The target is a superoxide reductase from Eubacteriales, a type of enzyme that converts superoxide to hydrogen peroxide. The binder is a nanobody, and both chains are numbered sequentially, without an antibody numbering scheme.

Target sequence: MTNGNMKKMRFYRCPACGNLLFSTDDADVTCCGAKLTNLVMHKPDEENALQIEHSDGEWYITAPHEMHREHYISFVAFLAGDTMIVKKQYPEWGLDVRLPYIRHGMLLWYCTRDGLFYQNI

Starting nanobody: QVQLQESGGGLVQPGGSLRLSCAASGDISSIRGMGWYRQSPGKQRELVATINGKGYTSHVYSVKGRFTISRENAKNAWYLQMNSLKPEDTGVYYCHAWLRGLGESWGQGTQVTVSS

Computed backbone of the complex, before any changes:
Amino acid sequence: MTNGNMKKMRFYRCPACGNLLFSTDDADVTCCGAKLTNLVMHKPDEENALQIEHSDGEWYITAPHEMHREHYISFVAFLAGDTMIVKKQYPEWGLDVRLPYIRHGMLLWYCTRDGLFYQNI
Amino acid sequence: QVQLQESGGGLVQPGGSLRLSCAASGDISSIRGMGWYRQSPGKQRELVATINGKGYTSHVYSVKGRFTISRENAKNAWYLQMNSLKPEDTGVYYCHAWLRGLGESWGQGTQVTVSS
């Protein structure tokens, strides 16, 4: 089976400590004494949309999204083929992410207020 | 449609300051946020700073503490105050708008040269 499909990836966020966790398939995941459930992925609205451009062999990701401690994008992930790339993001810094230009991938990002979003690219 | 026009670029010595301006016209209510980008010789265009419709700002690591993005509501204008300029800040600076409906608009760019 040549299925490079990363669709079985599961994502979790601990509400107590903010940890990002993931598993390659269904799993029982616990953090800070609590069982976590798989995050539901949503298509972005205008507030949570990212700007995605192909530039010089890279995907370049920016956005006017808030990036302060109470409301920010805490990670950007890219799933392509058999590979996942995770770029941790920090409050108070602009969203400025470069990823390898791999076609037919899925971009994911987590907004601390609004949850997990996805977009195929 | 939104049109953007930058001004305020020029030649300055290291340690100097410049203020860039971006004037917007057209459908101003469609603007969700504004950013300044720059492109240095031989490099890719990169984000410098953003401001959204609620006034929240962010800056990239290399310019934090030196550059400040701001907005003047009465004039539909946005600014980038650039202090403590370094030769590596040399490049063309572009004003950029994120618009409703996932649209965007770019200015034509203004040259900033930091050279002794």
């Amino acid at each position: 089976m040549t299925n490079g499909n990363m669709k079985k990836m599961r994502f979790y966020r601990c509400p107590a400590c903010g940890n990002l966790l993931f598993s390659t398939d269904d799993a029982d995941v616990t953090c800070c004494g609590a069982k976590l459930t798989n995050l539901v992925m949503h298509k972005p609205d205008e507030e949570n949309a990212l700007q995605i451009e192909h530039s010089d062999g890279e995907w370049y990701i920016t956005a006017p999204h808030e990036m302060h401690r109470e409301h920010y994008i805490s990670f950007v992930a890219f799933l392509a083929g058999d590979t996942m790339i995770v770029k941790k993001q920090y409050p108070e810094w602009g969203l400025d992410v470069r990823l390898p230009y791999i076609r037919h991938g899925m971009l994911l990002w987590y907004c601390t207020r609004d949850g997990l979003f996805y977009q195929n690219i | 449609q939104v049109q953007l026009q930058e001004s305020g670029g020029g030649l300055v010595q290291p340690g100097g300051s410049l203020r860039l301006s971006c004037a917007a016209s057209g459908d101003i209510s469609s603007i969700r946020g504004m950013g300044w980008y720059r492109q240095s010789p031989g490099k890719q265009r990169e984000l410098v700073a953003t401001i959204n419709g609620k006034g929240y700002t962010s800056h990239v690591y290399s310019v934090k503490g030196r550059f400040t993005i701001s907005r003047e509501n009465a004039k539909n204008a946005w600014y980038l105050q650039m202090n403590s300029l370094k030769p590596e800040d040399t490049g063309v600076y572009y004003c950029h708008a994120w618009l409703r409906g996932l649209g965007e608009s770019w200015g034509q760019g203004t040259q900033v040269t930091v050279s002794s």

The site on the target spans a helical patch at E46 and E47, strands carrying Q51, E53, T62 and R98, and loops around P64 to H68 and E92 to D96. All structures here are computed, as is every verdict on whether binding rises, falls or holds; nothing is measured. Mutations are always in the binder, and each trial is compared with the reference, the best design so far, which is initially the starting nanobody.

Trial 1. Is S58I tolerated without loss of predicted affinity?

Result: No, predicted affinity drops sharply. In CDR2, S58 only grazes target W93 and G94, and with isoleucine there the complex cannot be modelled reliably. A side chain that branches next to the backbone may fit poorly against this loop.

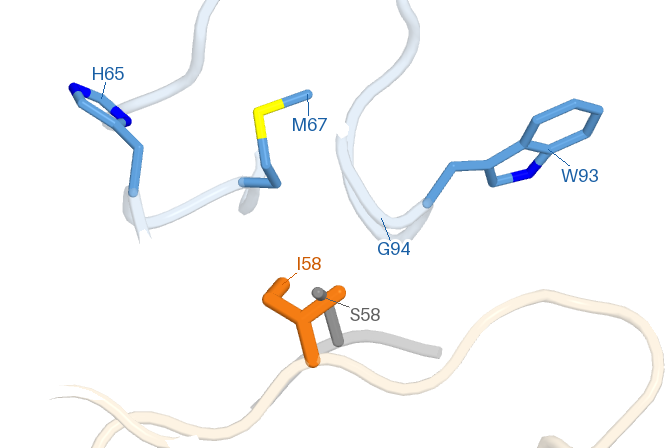
S58I near target M67, W93 and G94, with the old side chain gray, the new one orange and target residues blue. Only one of the repeated predictions is pictured each time, with dashes for its possible hydrogen bonds; the text goes by what most predictions agree on, which may be fewer bonds.

Trial 2. Determine whether T50I/S58V/L102I retains, exceeds or falls short of the reference's predicted binding.

Result: It falls far short. The original residues make only glancing contact: T50 with target A63, S58 with target W93 and G94, and L102 in CDR3 with target E46 and A49. No dependable pose emerges. Valine branches as isoleucine does, so position 58 is a suspect, though the three mutations cannot be separated.

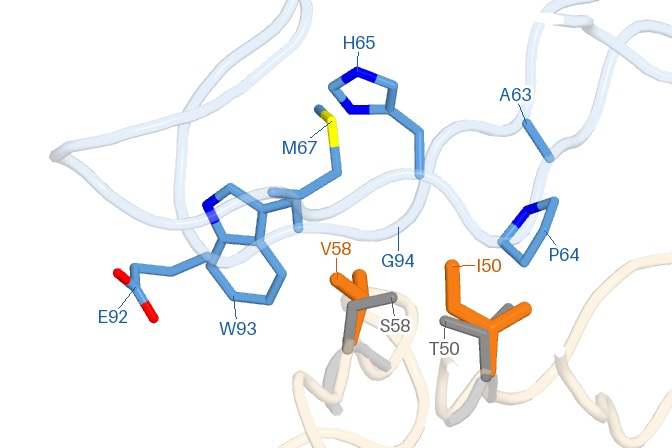
S58V and T50I, overlaid on the reference pose, near target A63, M67 and W93.

Trial 3. True or false: with T50W/W98H/G101Y, the binder is no longer predicted to bind as well as the reference.

Result: True, modelled binding is much weaker. In CDR3, W98 hydrogen-bonds to target Q51 and rests against target A63 and P64, while the G101 backbone bonds to target E46. The variant has no trustworthy pose. Histidine would cover less surface than tryptophan, and the new rings at 50 and 101 may crowd the interface.

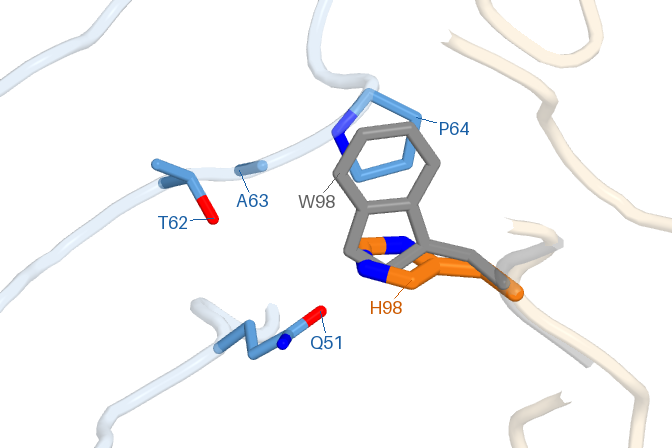
W98H, overlaid on the reference pose, near target Q51, T62, A63 and P64.

Trial 4. Is N52K/S58Y/G101R tolerated without loss of predicted affinity?

Result: No, the predicted loss is large. N52 in CDR2 lies lightly against target P64 and E66. Added positive charge might seem suited to the target's E66 and E46, but all three replacements are bulkier, and the binder's placement becomes uncertain. The contacts do not reveal which is responsible.

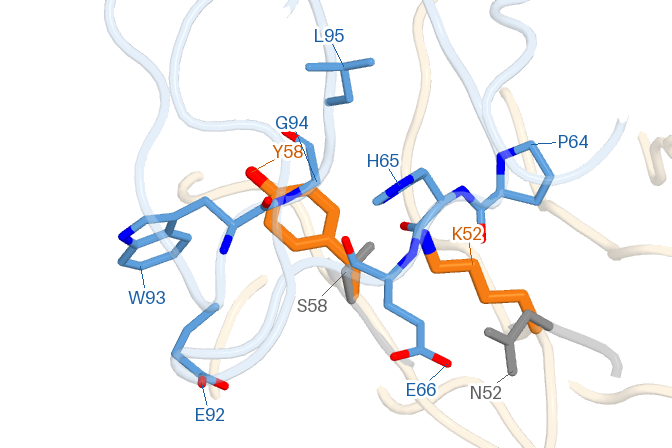
S58Y and N52K, overlaid on the reference pose, near target P64, E66 and W93.

Trial 5. Determine whether G33D/T50S/S58Q retains, exceeds or falls short of the reference's predicted binding.

Result: It falls well below, with no reliable pose. G33 in CDR1 just reaches target P64, a nonpolar ring that offers aspartate no partner. That mismatch is one possibility, but the polar replacements at 50 and 58 could also contribute.

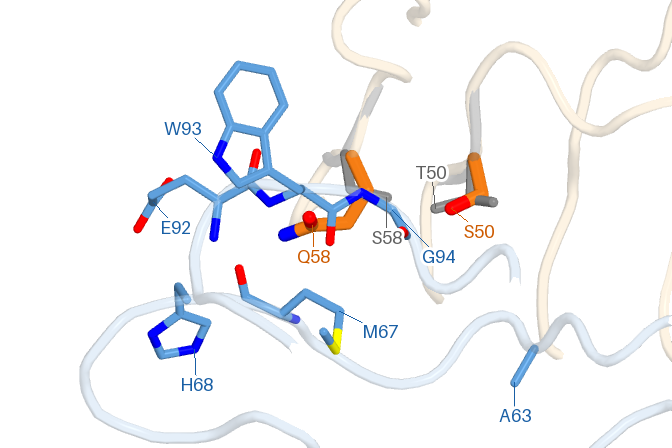
S58Q and T50S, overlaid on the reference pose, near target A63, M67 and W93.

Trial 6. True or false: with T50E/K54I, the binder is no longer predicted to bind as well as the reference.

Result: True, by a wide margin, and the model settles on no clear arrangement. T50E puts a charge beside target A63, while K54I removes a CDR2 lysine at the edge of target E66. Together they make the binder more negative, which may be unfavorable at an acidic site.

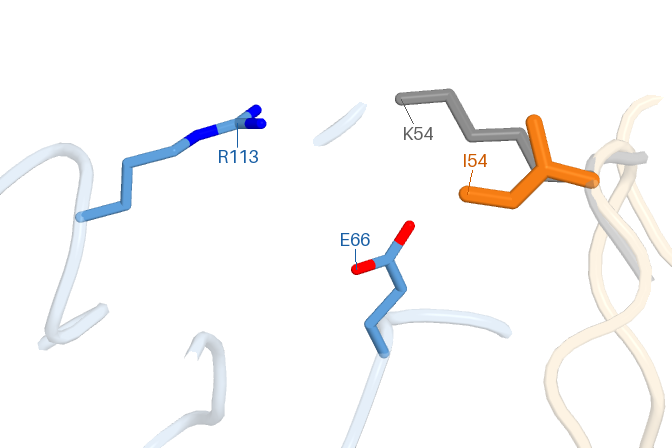
K54I, overlaid on the reference pose, near target E66 and R113.

Trial 7. Is Y56F tolerated without loss of predicted affinity?

Result: No, predicted affinity falls. Y56 in CDR2 lies against target E66 and H68. Phenylalanine lacks only the hydroxyl, yet the pose becomes doubtful. This suggests that a polar group suits these polar neighbors, although the tyrosine shows no specific hydrogen bond.

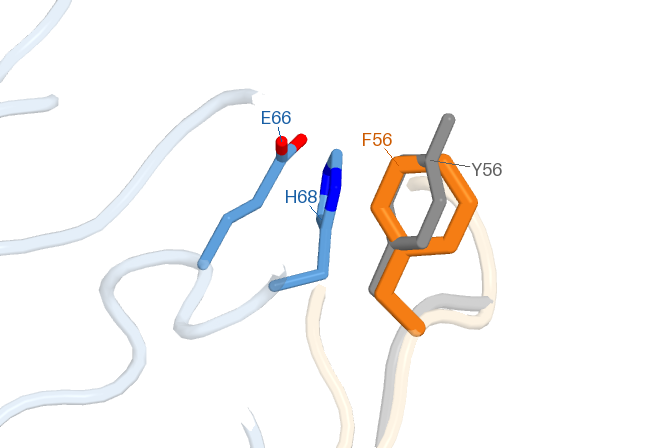
Y56F, overlaid on the reference pose, near target E66 and H68.

Trial 8. Determine whether R32N/H96Y retains, exceeds or falls short of the reference's predicted binding.

Result: It falls far short. R32 in CDR1 leans on target E46 and hydrogen-bonds to its backbone, and H96 in CDR3 bonds to target Q51. The variant cannot be placed with confidence. Asparagine lacks arginine's reach and charge, and tyrosine may be too long to reproduce the histidine's bond.

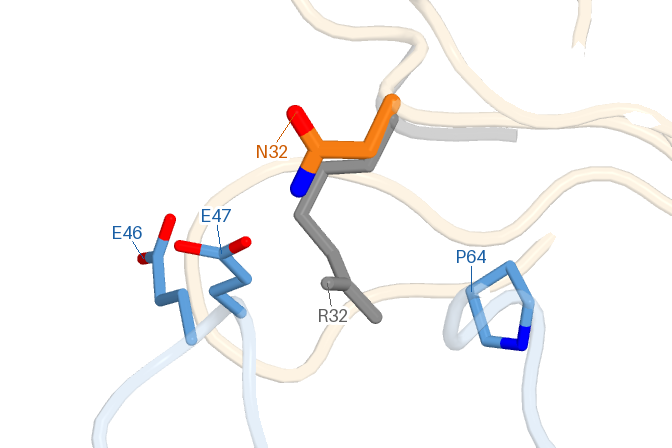
R32N, overlaid on the reference pose, near target E46, E47 and P64.

Trial 9. True or false: with G33R/K54Y/H59F, the binder is no longer predicted to bind as well as the reference.

Result: True, it is predicted to bind far less well and has no credible pose. H59 in CDR2 bonds to target G94 backbone to backbone, which phenylalanine could in principle preserve. Crowding by R33 at target P64, or losing the lysine near target E66, may matter more.

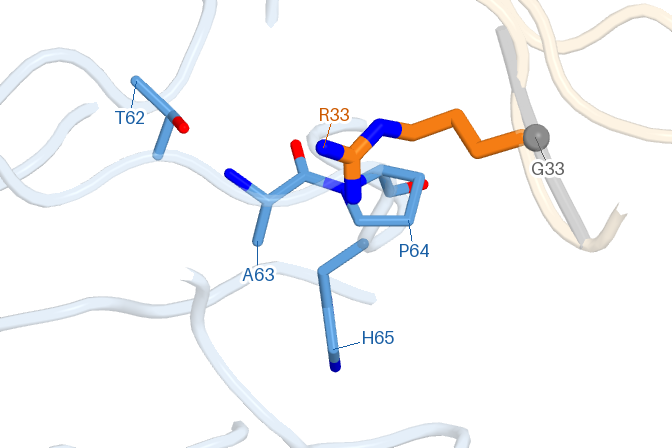
G33R, overlaid on the reference pose, near target T62, A63, P64 and H65.

Trial 10. Is N52M/W98I/L102N tolerated without loss of predicted affinity?

Result: No, predicted affinity declines, and the pose is uncertain. N52 and L102 have only marginal contacts, whereas W98 covers target Q51, A63 and P64. Isoleucine has neither its broad ring nor its hydrogen-bond donor, making W98I a plausible but unproven cause.

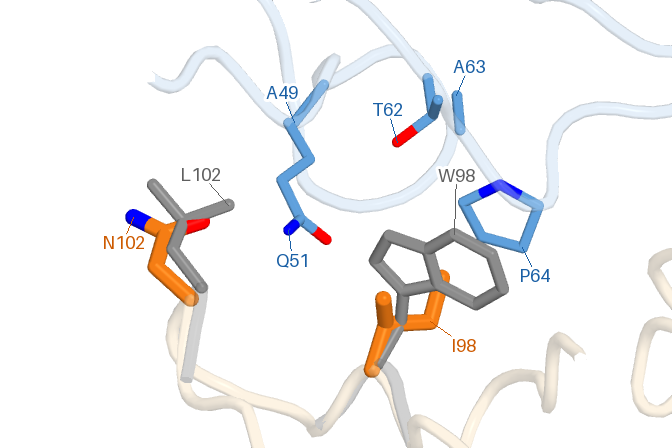
W98I and L102N, overlaid on the reference pose, near target A49, Q51 and P64.

Trial 11. Determine whether E104S retains, exceeds or falls short of the reference's predicted binding.

Result: It exceeds it and becomes the reference. E104 in CDR3 hydrogen-bonds to target Q51, which serine only brushes. Elsewhere, R32 gains a salt bridge to target E46 and W98 a hydrogen bond to target T62, while the framework residues Q44, V60 and K64 lose contacts with target R98, D96 and W93, respectively. Removing a negative charge near an acidic surface may be worth more than the bond given up.

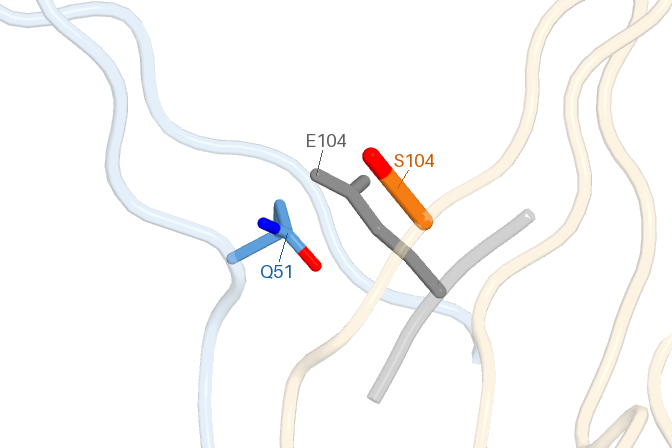
E104S beside target Q51.

Trial 12. True or false: with M34V/L102Q/G103Y, the binder is no longer predicted to bind as well as the reference.

Result: False, predicted binding improves, and all three mutations are carried forward. L102 only skims target A49, L50 and Q51. Q102 packs against target A49, hydrogen-bonds to the target L50 backbone, and uses its own backbone to bond to target Q51. Position 34 in CDR1 has no stable target contact before or after, and position 103 stays at the fringe of target Q51. The glutamine is therefore the likeliest contributor, though it is not tested alone. The salt bridge from R32 to target E46 is lost.

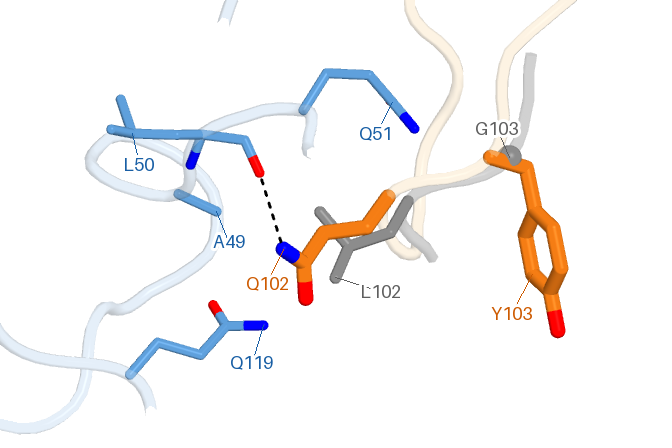
L102Q and G103Y near target A49, L50, Q51 and Q119.

Trial 13. Is Y56D/S58L tolerated without loss of predicted affinity?

Result: Yes, predicted affinity even rises greatly, and this variant becomes the reference. D56 keeps the tyrosine's packing on target E66 and H68 and adds a hydrogen bond to that histidine, despite sitting near the like charge of the glutamate. L58 turns serine's faint contacts into packing on target M67, E92 and G94. Leucine branches farther from the backbone than isoleucine or valine, which may help it fit, but neither mutation is isolated.

Salt bridges also shift. Binder R32 and K64 gain them with target E46 and E92, while binder R45 and K54 lose theirs with target E53 and E66.

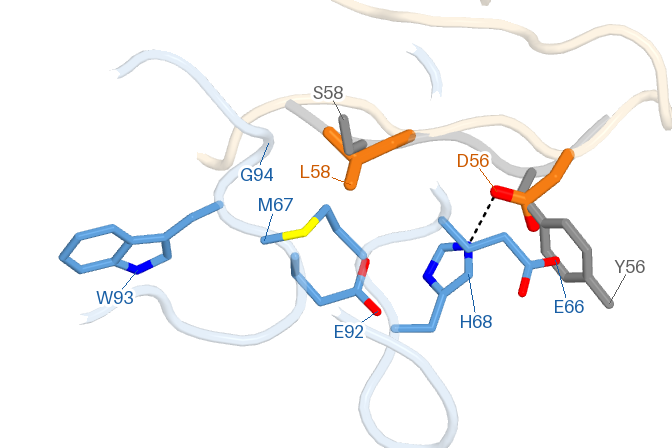
S58L and Y56D near target E66, M67, H68, E92 and G94.

Trial 14. Determine whether L58W/Q102Y/Y103W retains, exceeds or falls short of the reference's predicted binding.

Result: It falls far short. W58 gains a hydrogen bond to the target E92 backbone and packing on target W93, but leaves target M67. Y102 packs against target P44 and A49, yet lacks the glutamine's bonds to target L50 and Q119. W103 remains peripheral, and R32 loses its salt bridge to target E46. The larger rings appear to trade well-matched contacts for poorer ones.

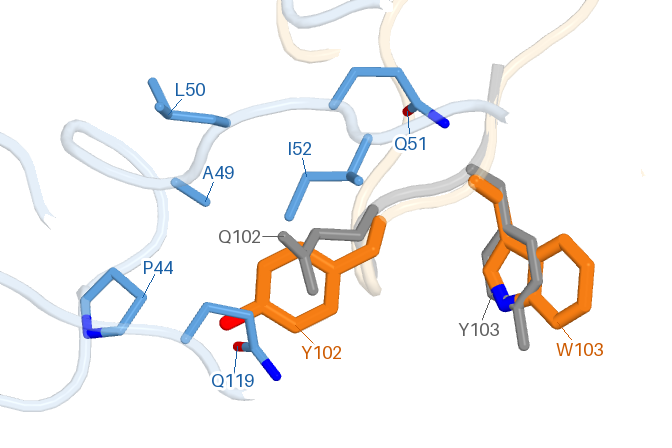
Q102Y and Y103W near target P44, A49, L50, Q51 and Q119.

Trial 15. True or false: with D56N/W98I/Q102D, the binder is no longer predicted to bind as well as the reference.

Result: True, computed binding is much poorer, with no dependable pose. All three original residues form hydrogen bonds: D56 to target H68, W98 to target T62, and Q102 to target L50, Q51 and Q119. Isoleucine and aspartate lack the side-chain donors they replace, and any relief of repulsion between position 56 and target E66 apparently fails to compensate.

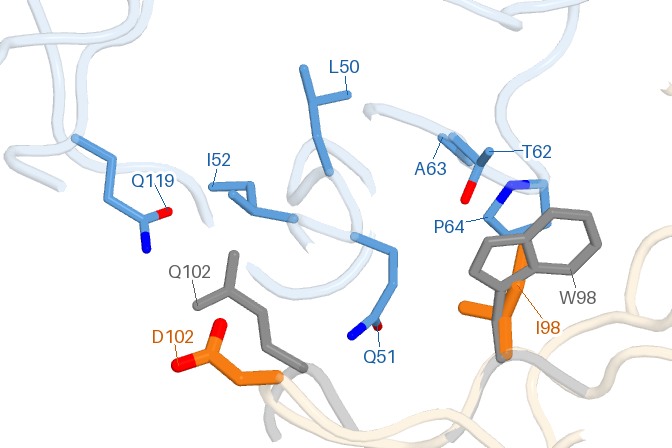
W98I and Q102D, overlaid on the reference pose, near target L50, Q51, T62 and Q119.

Trial 16. Is R32G/G33Y tolerated without loss of predicted affinity?

Result: No, predicted affinity falls steeply, and the binder's position is unresolved. Glycine cannot supply the salt bridge and hydrogen bond that R32 makes with target E46, and tyrosine adds a ring where G33 approaches target P64. Either could explain the loss.

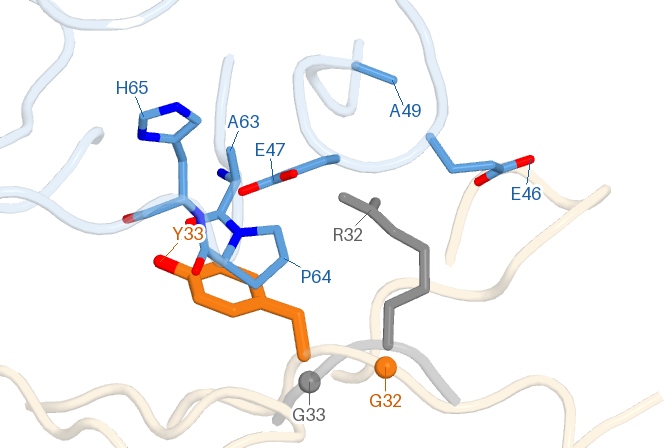
R32G and G33Y, overlaid on the reference pose, near target E46, A63 and P64.

Trial 17. Determine whether W98I/G101K retains, exceeds or falls short of the reference's predicted binding.

Result: It falls short. I98 still packs against target Q51, T62, A63 and P64, but loses the tryptophan's hydrogen bond to the threonine. K101 keeps the backbone bond to target E46 without adding a salt bridge, and Q102 loses its packing on target A49. The missing bond and a slightly disturbed CDR3 may both contribute.

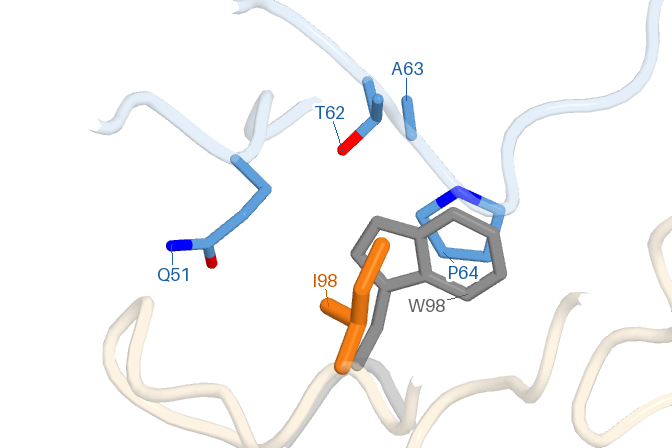
W98I near target Q51, T62, A63 and P64.

The best design overall is the one from trial 13, carrying M34V/Y56D/S58L/L102Q/G103Y/E104S. It is predicted to bind far better than the starting nanobody, and its interface is modelled with confidence.

Final nanobody: QVQLQESGGGLVQPGGSLRLSCAASGDISSIRGVGWYRQSPGKQRELVATINGKGDTLHVYSVKGRFTISRENAKNAWYLQMNSLKPEDTGVYYCHAWLRGQYSSWGQGTQVTVSS

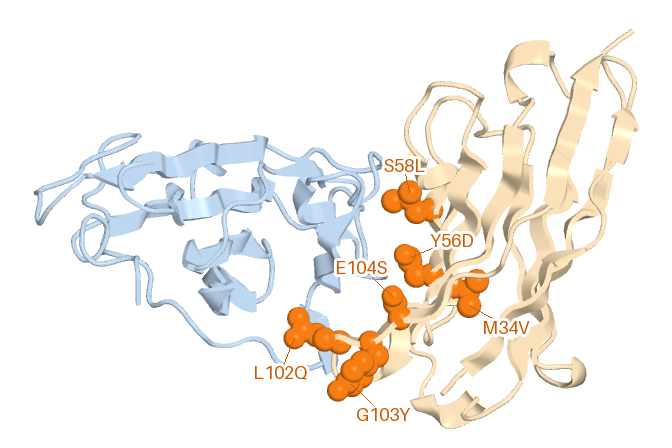
The whole final complex, with the target pale blue, the binder pale orange and the side chains that differ from the start as orange spheres.

Against this target, the predictions favor a CDR3 with tryptophan at 98, covering target Q51 and T62 to P64, and glutamine at 102, bonding to target L50, Q51 and Q119. Position 104 does better with a small, neutral serine, which in the final model packs on target Q51 and bonds to target E53. In CDR2, they favor a polar residue at 56 that can bond to target H68, paired with leucine at 58 against target M67, E92 and G94. Positive side chains at binder positions 32, 54 and 64 meet target E46, E47 and E92, while binder framework residues 37, 44, 45, 47 and 106 support the interface along the target's strands and D96 loop.

The clearest things to avoid, each tested alone, are isoleucine at 58, phenylalanine at 56 and glutamate at 104. Large rings at 58 or 102 are also disfavored, as is replacing R32, G33, T50, W98 or G101, but those warnings rest on combined mutations and are less certain.